# Designing a minibinder for the small subunit of exodeoxyribonuclease 7

The binder covers a largely helical surface of the exodeoxyribonuclease 7 small subunit from Rhodocytophaga, where leucines, isoleucines and phenylalanines lie among glutamates and glutamines.

Target: MEQPNQPANFSLEHAFKRIKEIQTLLQGGALPFEESLRLFEEGEKLIQQSQQYLSQAELNIQYLTGEKPAENE

Starting binder, 94 residues: PSPANRPLLKRLNSKFPGAEGGEDSIESGIKAALISILMRLYRKIKKVPPSKKKEELIKEAEKLYEQIKKGEISFDKALEKIQEIAEKLAEILQ

Here is the predicted structure of the unmutated complex.
Amino acid sequence: MEQPNQPANFSLEHAFKRIKEIQTLLQGGALPFEESLRLFEEGEKLIQQSQQYLSQAELNIQYLTGEKPAENE
Amino acid sequence: PSPANRPLLKRLNSKFPGAEGGEDSIESGIKAALISILMRLYRKIKKVPPSKKKEELIKEAEKLYEQIKKGEISFDKALEKIQEIAEKLAEILQ
């Protein structure tokens, strides 16, 4: 396991929907700068969490299916 | 979009691997990642000796690929199905 800071209930779909909401809010341009920066930082963290979640899933799959081909042996 | 927010939005959109910076670049990036994982799994399935279980896995993987491309499956469900295919492959490899 290599997800030291991910929440146990992380959902890729929920993260994506929140990221899209943040994009819409930032695109609207009506927010004070401090609120926009706060939203941007939340979006960056969600993207990083999503990337780490996907990377962890790939590693788990590699572990499950083995990565040691025996053709050289 | 406001001039103050435009650099932030551009940076947010560019952070996902495989994003092309067009419409729905975040969605496209997640789809590309899921498809990449599935294709690497598919290549492992193809190396298995012929069997009924191998053919079932190939069909499952190909169906899932189309669902991801068409957006007919949620990201969490797609990843769950990829995991299920991997678990079935692991059983064959035992």

All structures and binding effects described here are computed predictions, not measurements. Each round makes swaps in the binder and compares the result with the baseline, the best design so far.

## Round 1: R11→K + S74→D

Q: What happens with lysine in the first helix and aspartate in a loop?

A: The design ranks better and becomes the baseline. Binder K11 still lies against target F40 but lacks the arginine's salt bridge to E44. Binder D74 keeps the serine's contact with target E13, bringing like charges together. Neither change explains the gain, though binder A33 now meets target L54.

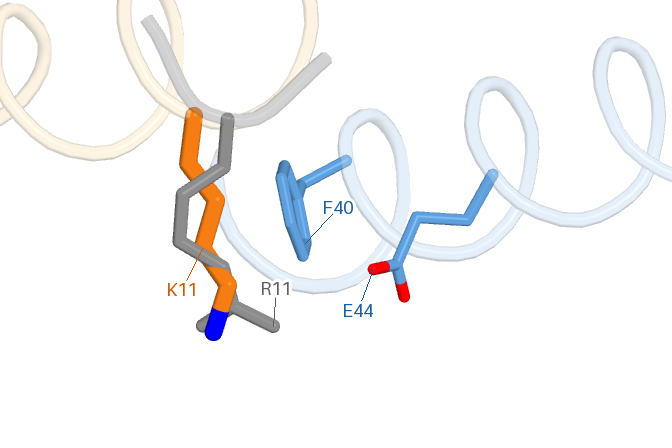
R11→K beside target F40 and E44, with the old side chain gray, the new one orange and target residues blue. The close-ups each come from a single predicted structure, whose polar contacts are dashed; only those that persist from model to model count as bonds in the text.

## Round 2: E27→W + I37→R

Q: How do two larger side chains fare in the second helix?

A: They rank far worse. In the baseline, binder E27 rests on target F16 and binder I37 on target E58. The variant yields no reliable bound arrangement, so its contacts cannot be read and neither swap can be singled out.

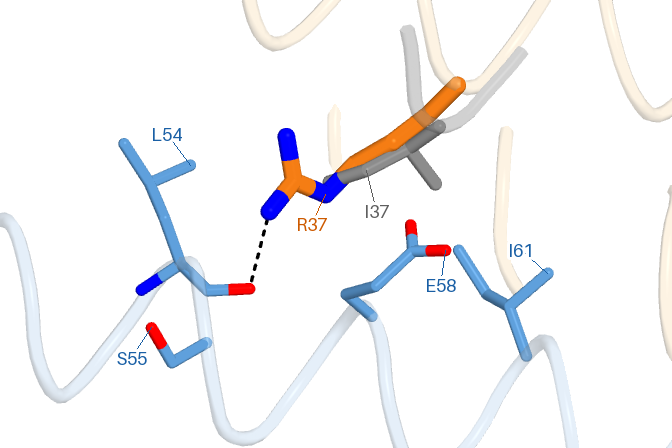
I37→R with target L54, S55, E58 and I61.

## Round 3: K11→A + D76→T

Q: What follows from alanine in the first helix and threonine in the fourth?

A: The modelled interaction gets much weaker. Binder A11 still reaches target F40. Binder D76 hydrogen-bonds to target S11 and the backbone of L12 and E13, whereas threonine only brushes L12 and E13. A carboxylate suits the exposed backbone NH groups at the start of a helix, so losing it is the likelier cause.

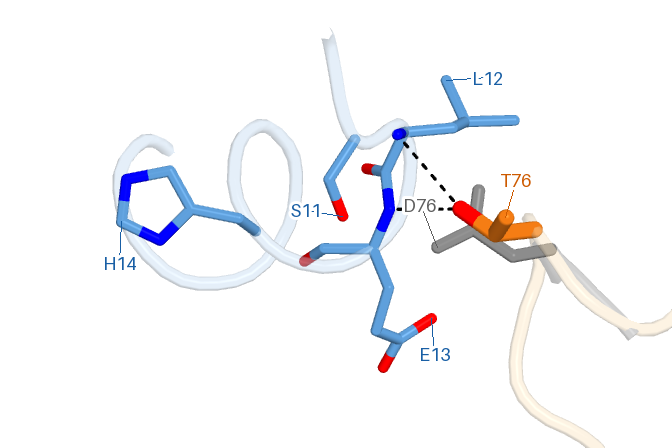
D76→T with target S11, L12, E13 and H14.

## Round 4: K11→T + D76→Y

Q: How do threonine and tyrosine do at those positions?

A: This pair scores far below the baseline. Binder T11 keeps the contact with target F40, while binder Y76 grazes target E13 and Y53 and makes none of the aspartate's hydrogen bonds. That again suggests D76 matters, although position 11 changes too.

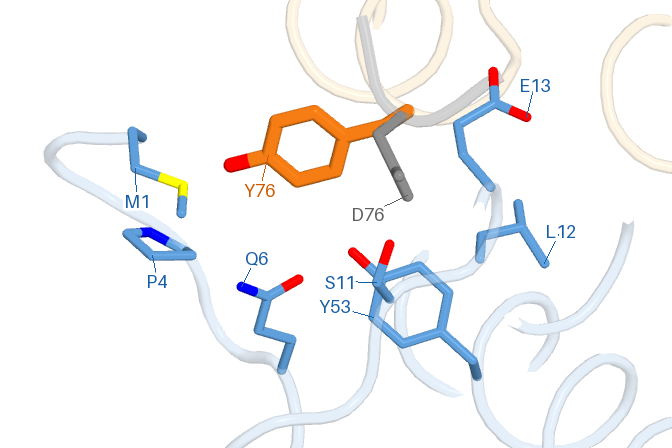
D76→Y with target M1, P4, Q6, S11, L12, E13 and Y53.

## Round 5: K15→L

Q: What does leucine do near the end of the first helix?

A: It is predicted to be tolerated, ranking about level, and the baseline stays. Like the lysine, binder L15 lies against target E44 and I47, but the E44 salt bridge and a backbone hydrogen bond to Q51 disappear. Nonpolar contact may make up the difference.

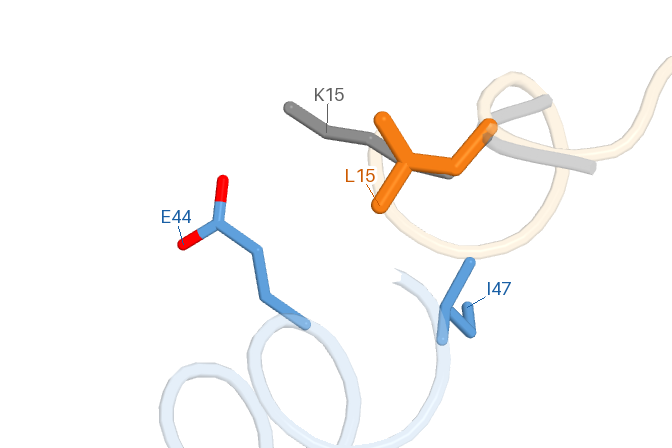
K15→L with target E44 and I47.

## Round 6: D74→W + L89→K

Q: What comes of tryptophan in the loop and lysine in the fourth helix?

A: The pair is predicted to destabilize the complex. Binder W74 stays on target E13 without the like-charge pairing, and binder K89 stays on target T65. Binder A86 and E87 even gain contact with target L64, so the contacts leave the decline unexplained.

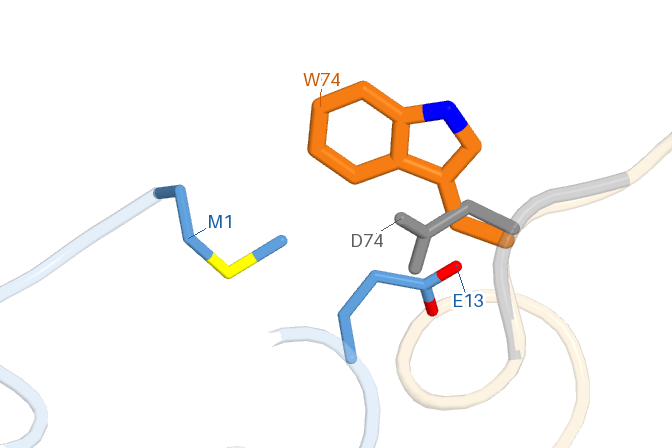
D74→W with target M1 and E13.

## Round 7: L34→V + A90→L

Q: What if one side chain shrinks while another grows?

A: The design ranks worse. Binder L90 settles against target L64, which alanine hardly reached. However, binder V34 nearly loses the leucine's contact with target L54, and binder I26 leaves target F16. Thinner hydrophobic packing may be responsible, but the swaps are not separated.

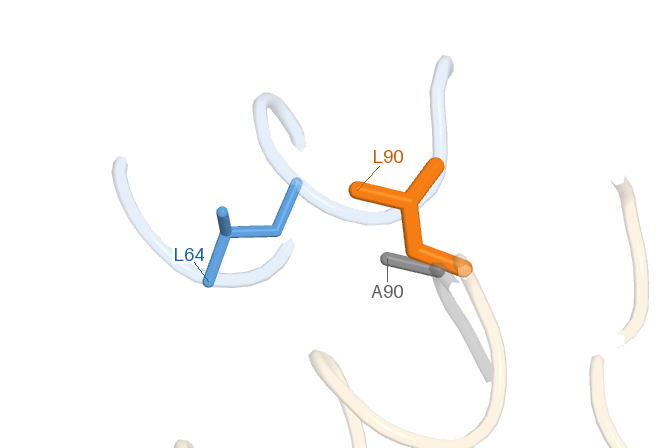
A90→L with target L64.

## Round 8: L34→F + K44→R

Q: How does the second helix take phenylalanine and arginine?

A: The modelled interaction gets weaker. Binder F34 reaches target L12 as well as L54. Binder R44 keeps the lysine's salt bridge to target E67 and hydrogen-bonds to the backbone of T65. Binder I37 and L41 gain contact with target I61 as binder I82 loses it, so the extra bulk may shift the packing unfavorably.

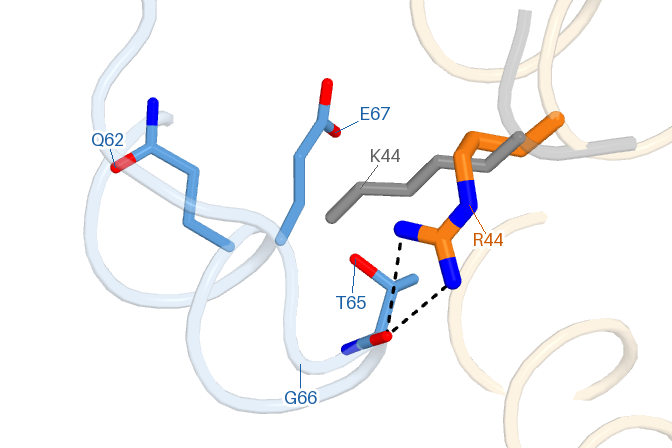
K44→R with target Q62, T65, G66 and E67.

## Round 9: D24→N + L93→M

Q: What is the effect of two conservative swaps at the interface's edges?

A: The ranking is essentially unchanged, and neither is kept. Binder D24 only skims target K20 in the baseline, and asparagine has no lasting partner. Binder M93 sits closer against target T65 than leucine does. Both contacts appear marginal.

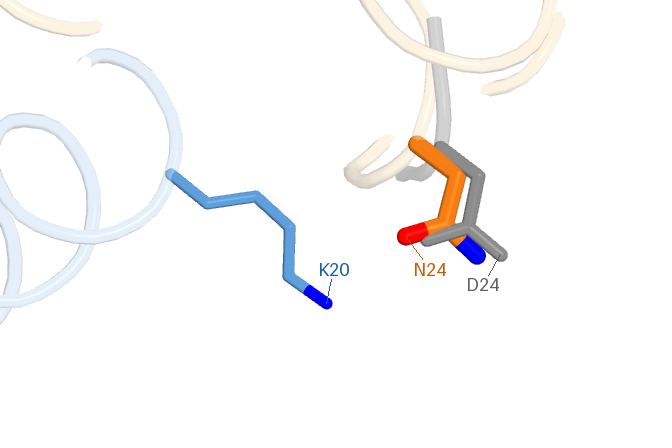
D24→N with target K20.

## Round 10: K15→L + A33→K

Q: How does leucine at 15 fare alongside lysine at 33?

A: The combination scores above the baseline and replaces it. Binder K33 keeps the alanine's contact with target L54 and adds a salt bridge to E58, suiting a spot where a nonpolar residue neighbors an acid. Binder L15 gives up the bridge to target E44 but this time retains the backbone bond to Q51. Since K15→L alone was neutral, A33→K probably supplies the gain.

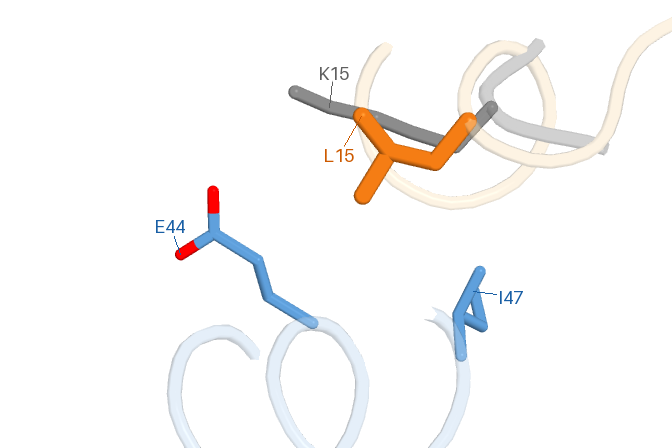
K15→L with target E44 and I47.

## Round 11: P7→I

Q: What does replacing a proline in the first helix do?

A: The swap is predicted to be advantageous and is carried forward. Neither residue makes lasting contact with the target. Nearby, binder P1 gains target Q27 and binder N5 loses target G29. Proline lacks the backbone NH used in helical hydrogen bonds, so isoleucine may help indirectly by steadying the helix.

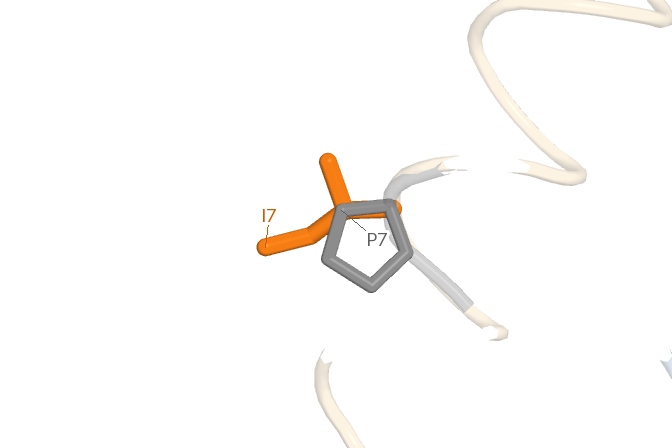
P7→I, with no target residue close enough to be drawn.

## Round 12: F16→K + D76→E

Q: What happens with lysine after the first helix and a longer acid at 76?

A: The pair is predicted to be severely damaging. Binder K16 makes a backbone hydrogen bond to target Q51 but loses the phenylalanine's packing there. Binder E76 bonds to target Y53 and the L12 backbone, dropping the bonds to S11 and E13. Charge alone seems unable to preserve the aspartate's geometry, though either swap could cause the fall.

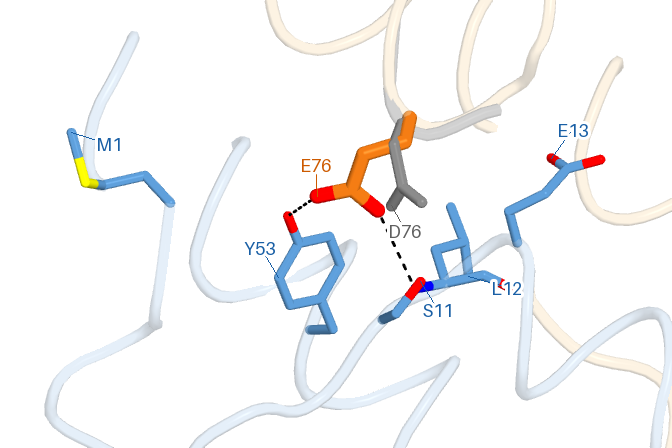
D76→E with target M1, S11, L12, E13 and Y53.

## Round 13: P17→T + P50→K

Q: What follows from replacing two loop prolines?

A: The design ranks better and becomes the baseline. Binder P17 only grazed target Q51, and T17, P50 and K50 have no steady target partner. Neighboring binder F16 gains a backbone hydrogen bond to target Q51 and contact with L54. A freer loop may let it settle, but neither swap is tested alone.

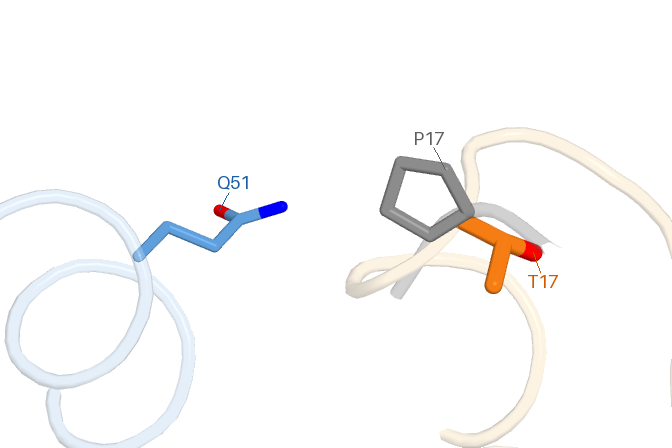
P17→T with target Q51.

## Round 14: E27→D + A90→L

Q: How do a shorter acid and a larger nonpolar residue fare together?

A: They score below the baseline. Binder D27 still touches target F16, and binder L90, like the alanine, scarcely reaches target L64. The contacts offer no explanation, although aspartate is generally less suited to a helix than glutamate.

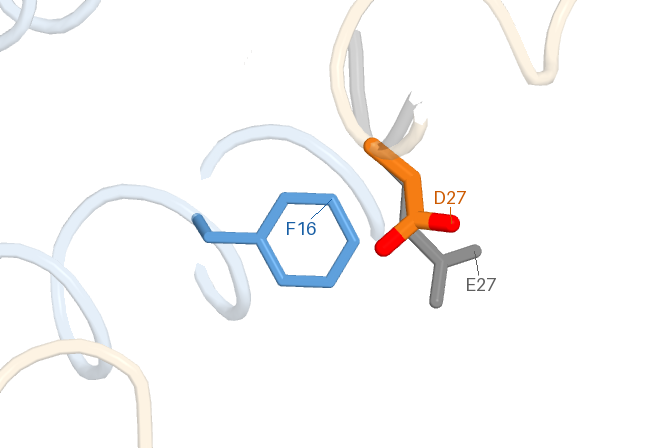
E27→D with target F16.

## Round 15: E23→R + A86→V

Q: What do a loop charge reversal and valine in the fourth helix bring?

A: The modelled interaction weakens. Binder R23 keeps the backbone hydrogen bond to target Q23 and also leans against it. Binder V86 adds target L64 to the alanine's contact with I61. Yet binder L79 loses target A57 and binder L89 loses target T65, suggesting that the branched valine may nudge its helix out of place.

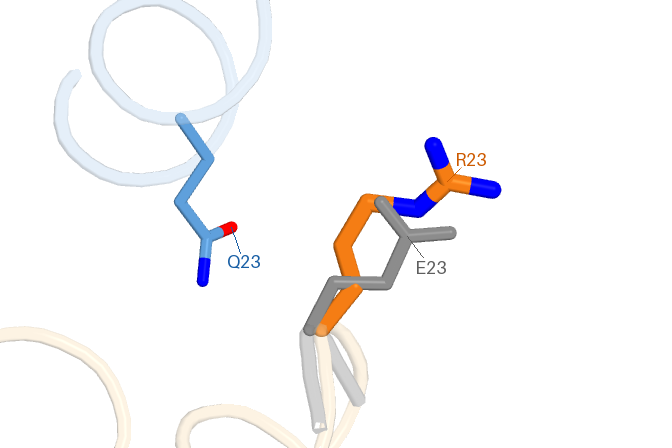
E23→R with target Q23.

## Round 16: R40→M + L79→I

Q: What results from methionine in the second helix and isoleucine in the fourth?

A: The design ranks about the same, so the baseline stands. Binder M40 trades salt bridges with target E58 and E67 for packing on I61 and Q62. Binder I79 keeps target Y53 and exchanges A57 for L12. Gains and losses may cancel.

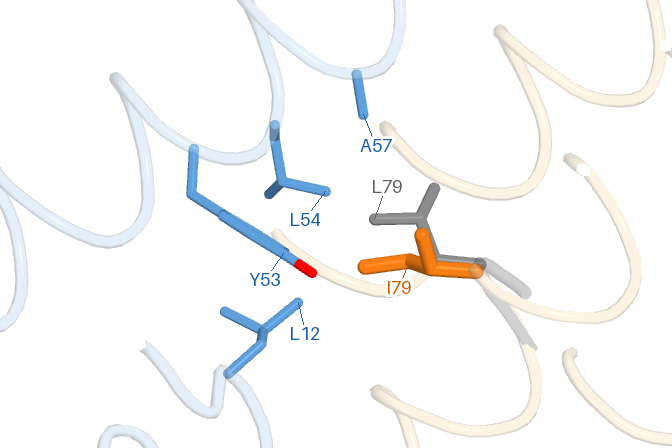
L79→I with target L12, Y53, L54 and A57.

## The resulting design

The best design comes from round 13 and carries P7→I + R11→K + K15→L + P17→T + A33→K + P50→K + S74→D. It ranks far better than the start, and its interface is predicted with confidence.

Final binder: PSPANRILLKKLNSLFTGAEGGEDSIESGIKAKLISILMRLYRKIKKVPKSKKKEELIKEAEKLYEQIKKGEIDFDKALEKIQEIAEKLAEILQ

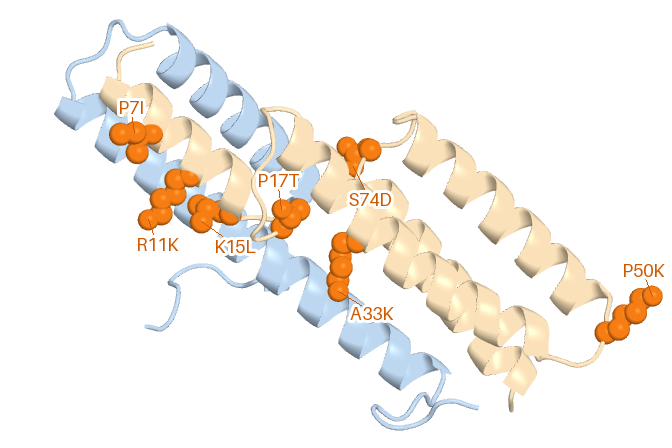
The final complex, with the target pale blue, the binder pale orange and side chains that differ from the start as orange spheres.

## What this target wants from a binder

The predictions favor a broad hydrophobic face. Binder L8, L9 and L12 cover target L26, L37, F40 and I47, while binder F16 and L34 meet target L54. Binder I30 and F75 cover target L12 and F16, and binder L79, I82 and A86 follow target Y53, A57 and I61. Many of these positions were never varied, so their importance is inferred from contacts.

Among polar residues, the predictions favor aspartate at binder 76, bonding to target S11 and the L12 and E13 backbone. Every design replacing it ranks far worse, though each carries a second swap. Binder N5 and N13 supply hydrogen bonds to target S36 and Q23, and lysine suits binder 33, beside target L54 and E58. The salt bridges to target E44 appear dispensable, and designs without the binder's prolines at 7, 17 and 50 are favored.

On the evidence of paired swaps, the predictions argue against resizing binder L34, enlarging A86 or A90, putting lysine at 16, and combining tryptophan at 27 with arginine at 37. Added contacts alone do not ensure stronger predicted binding.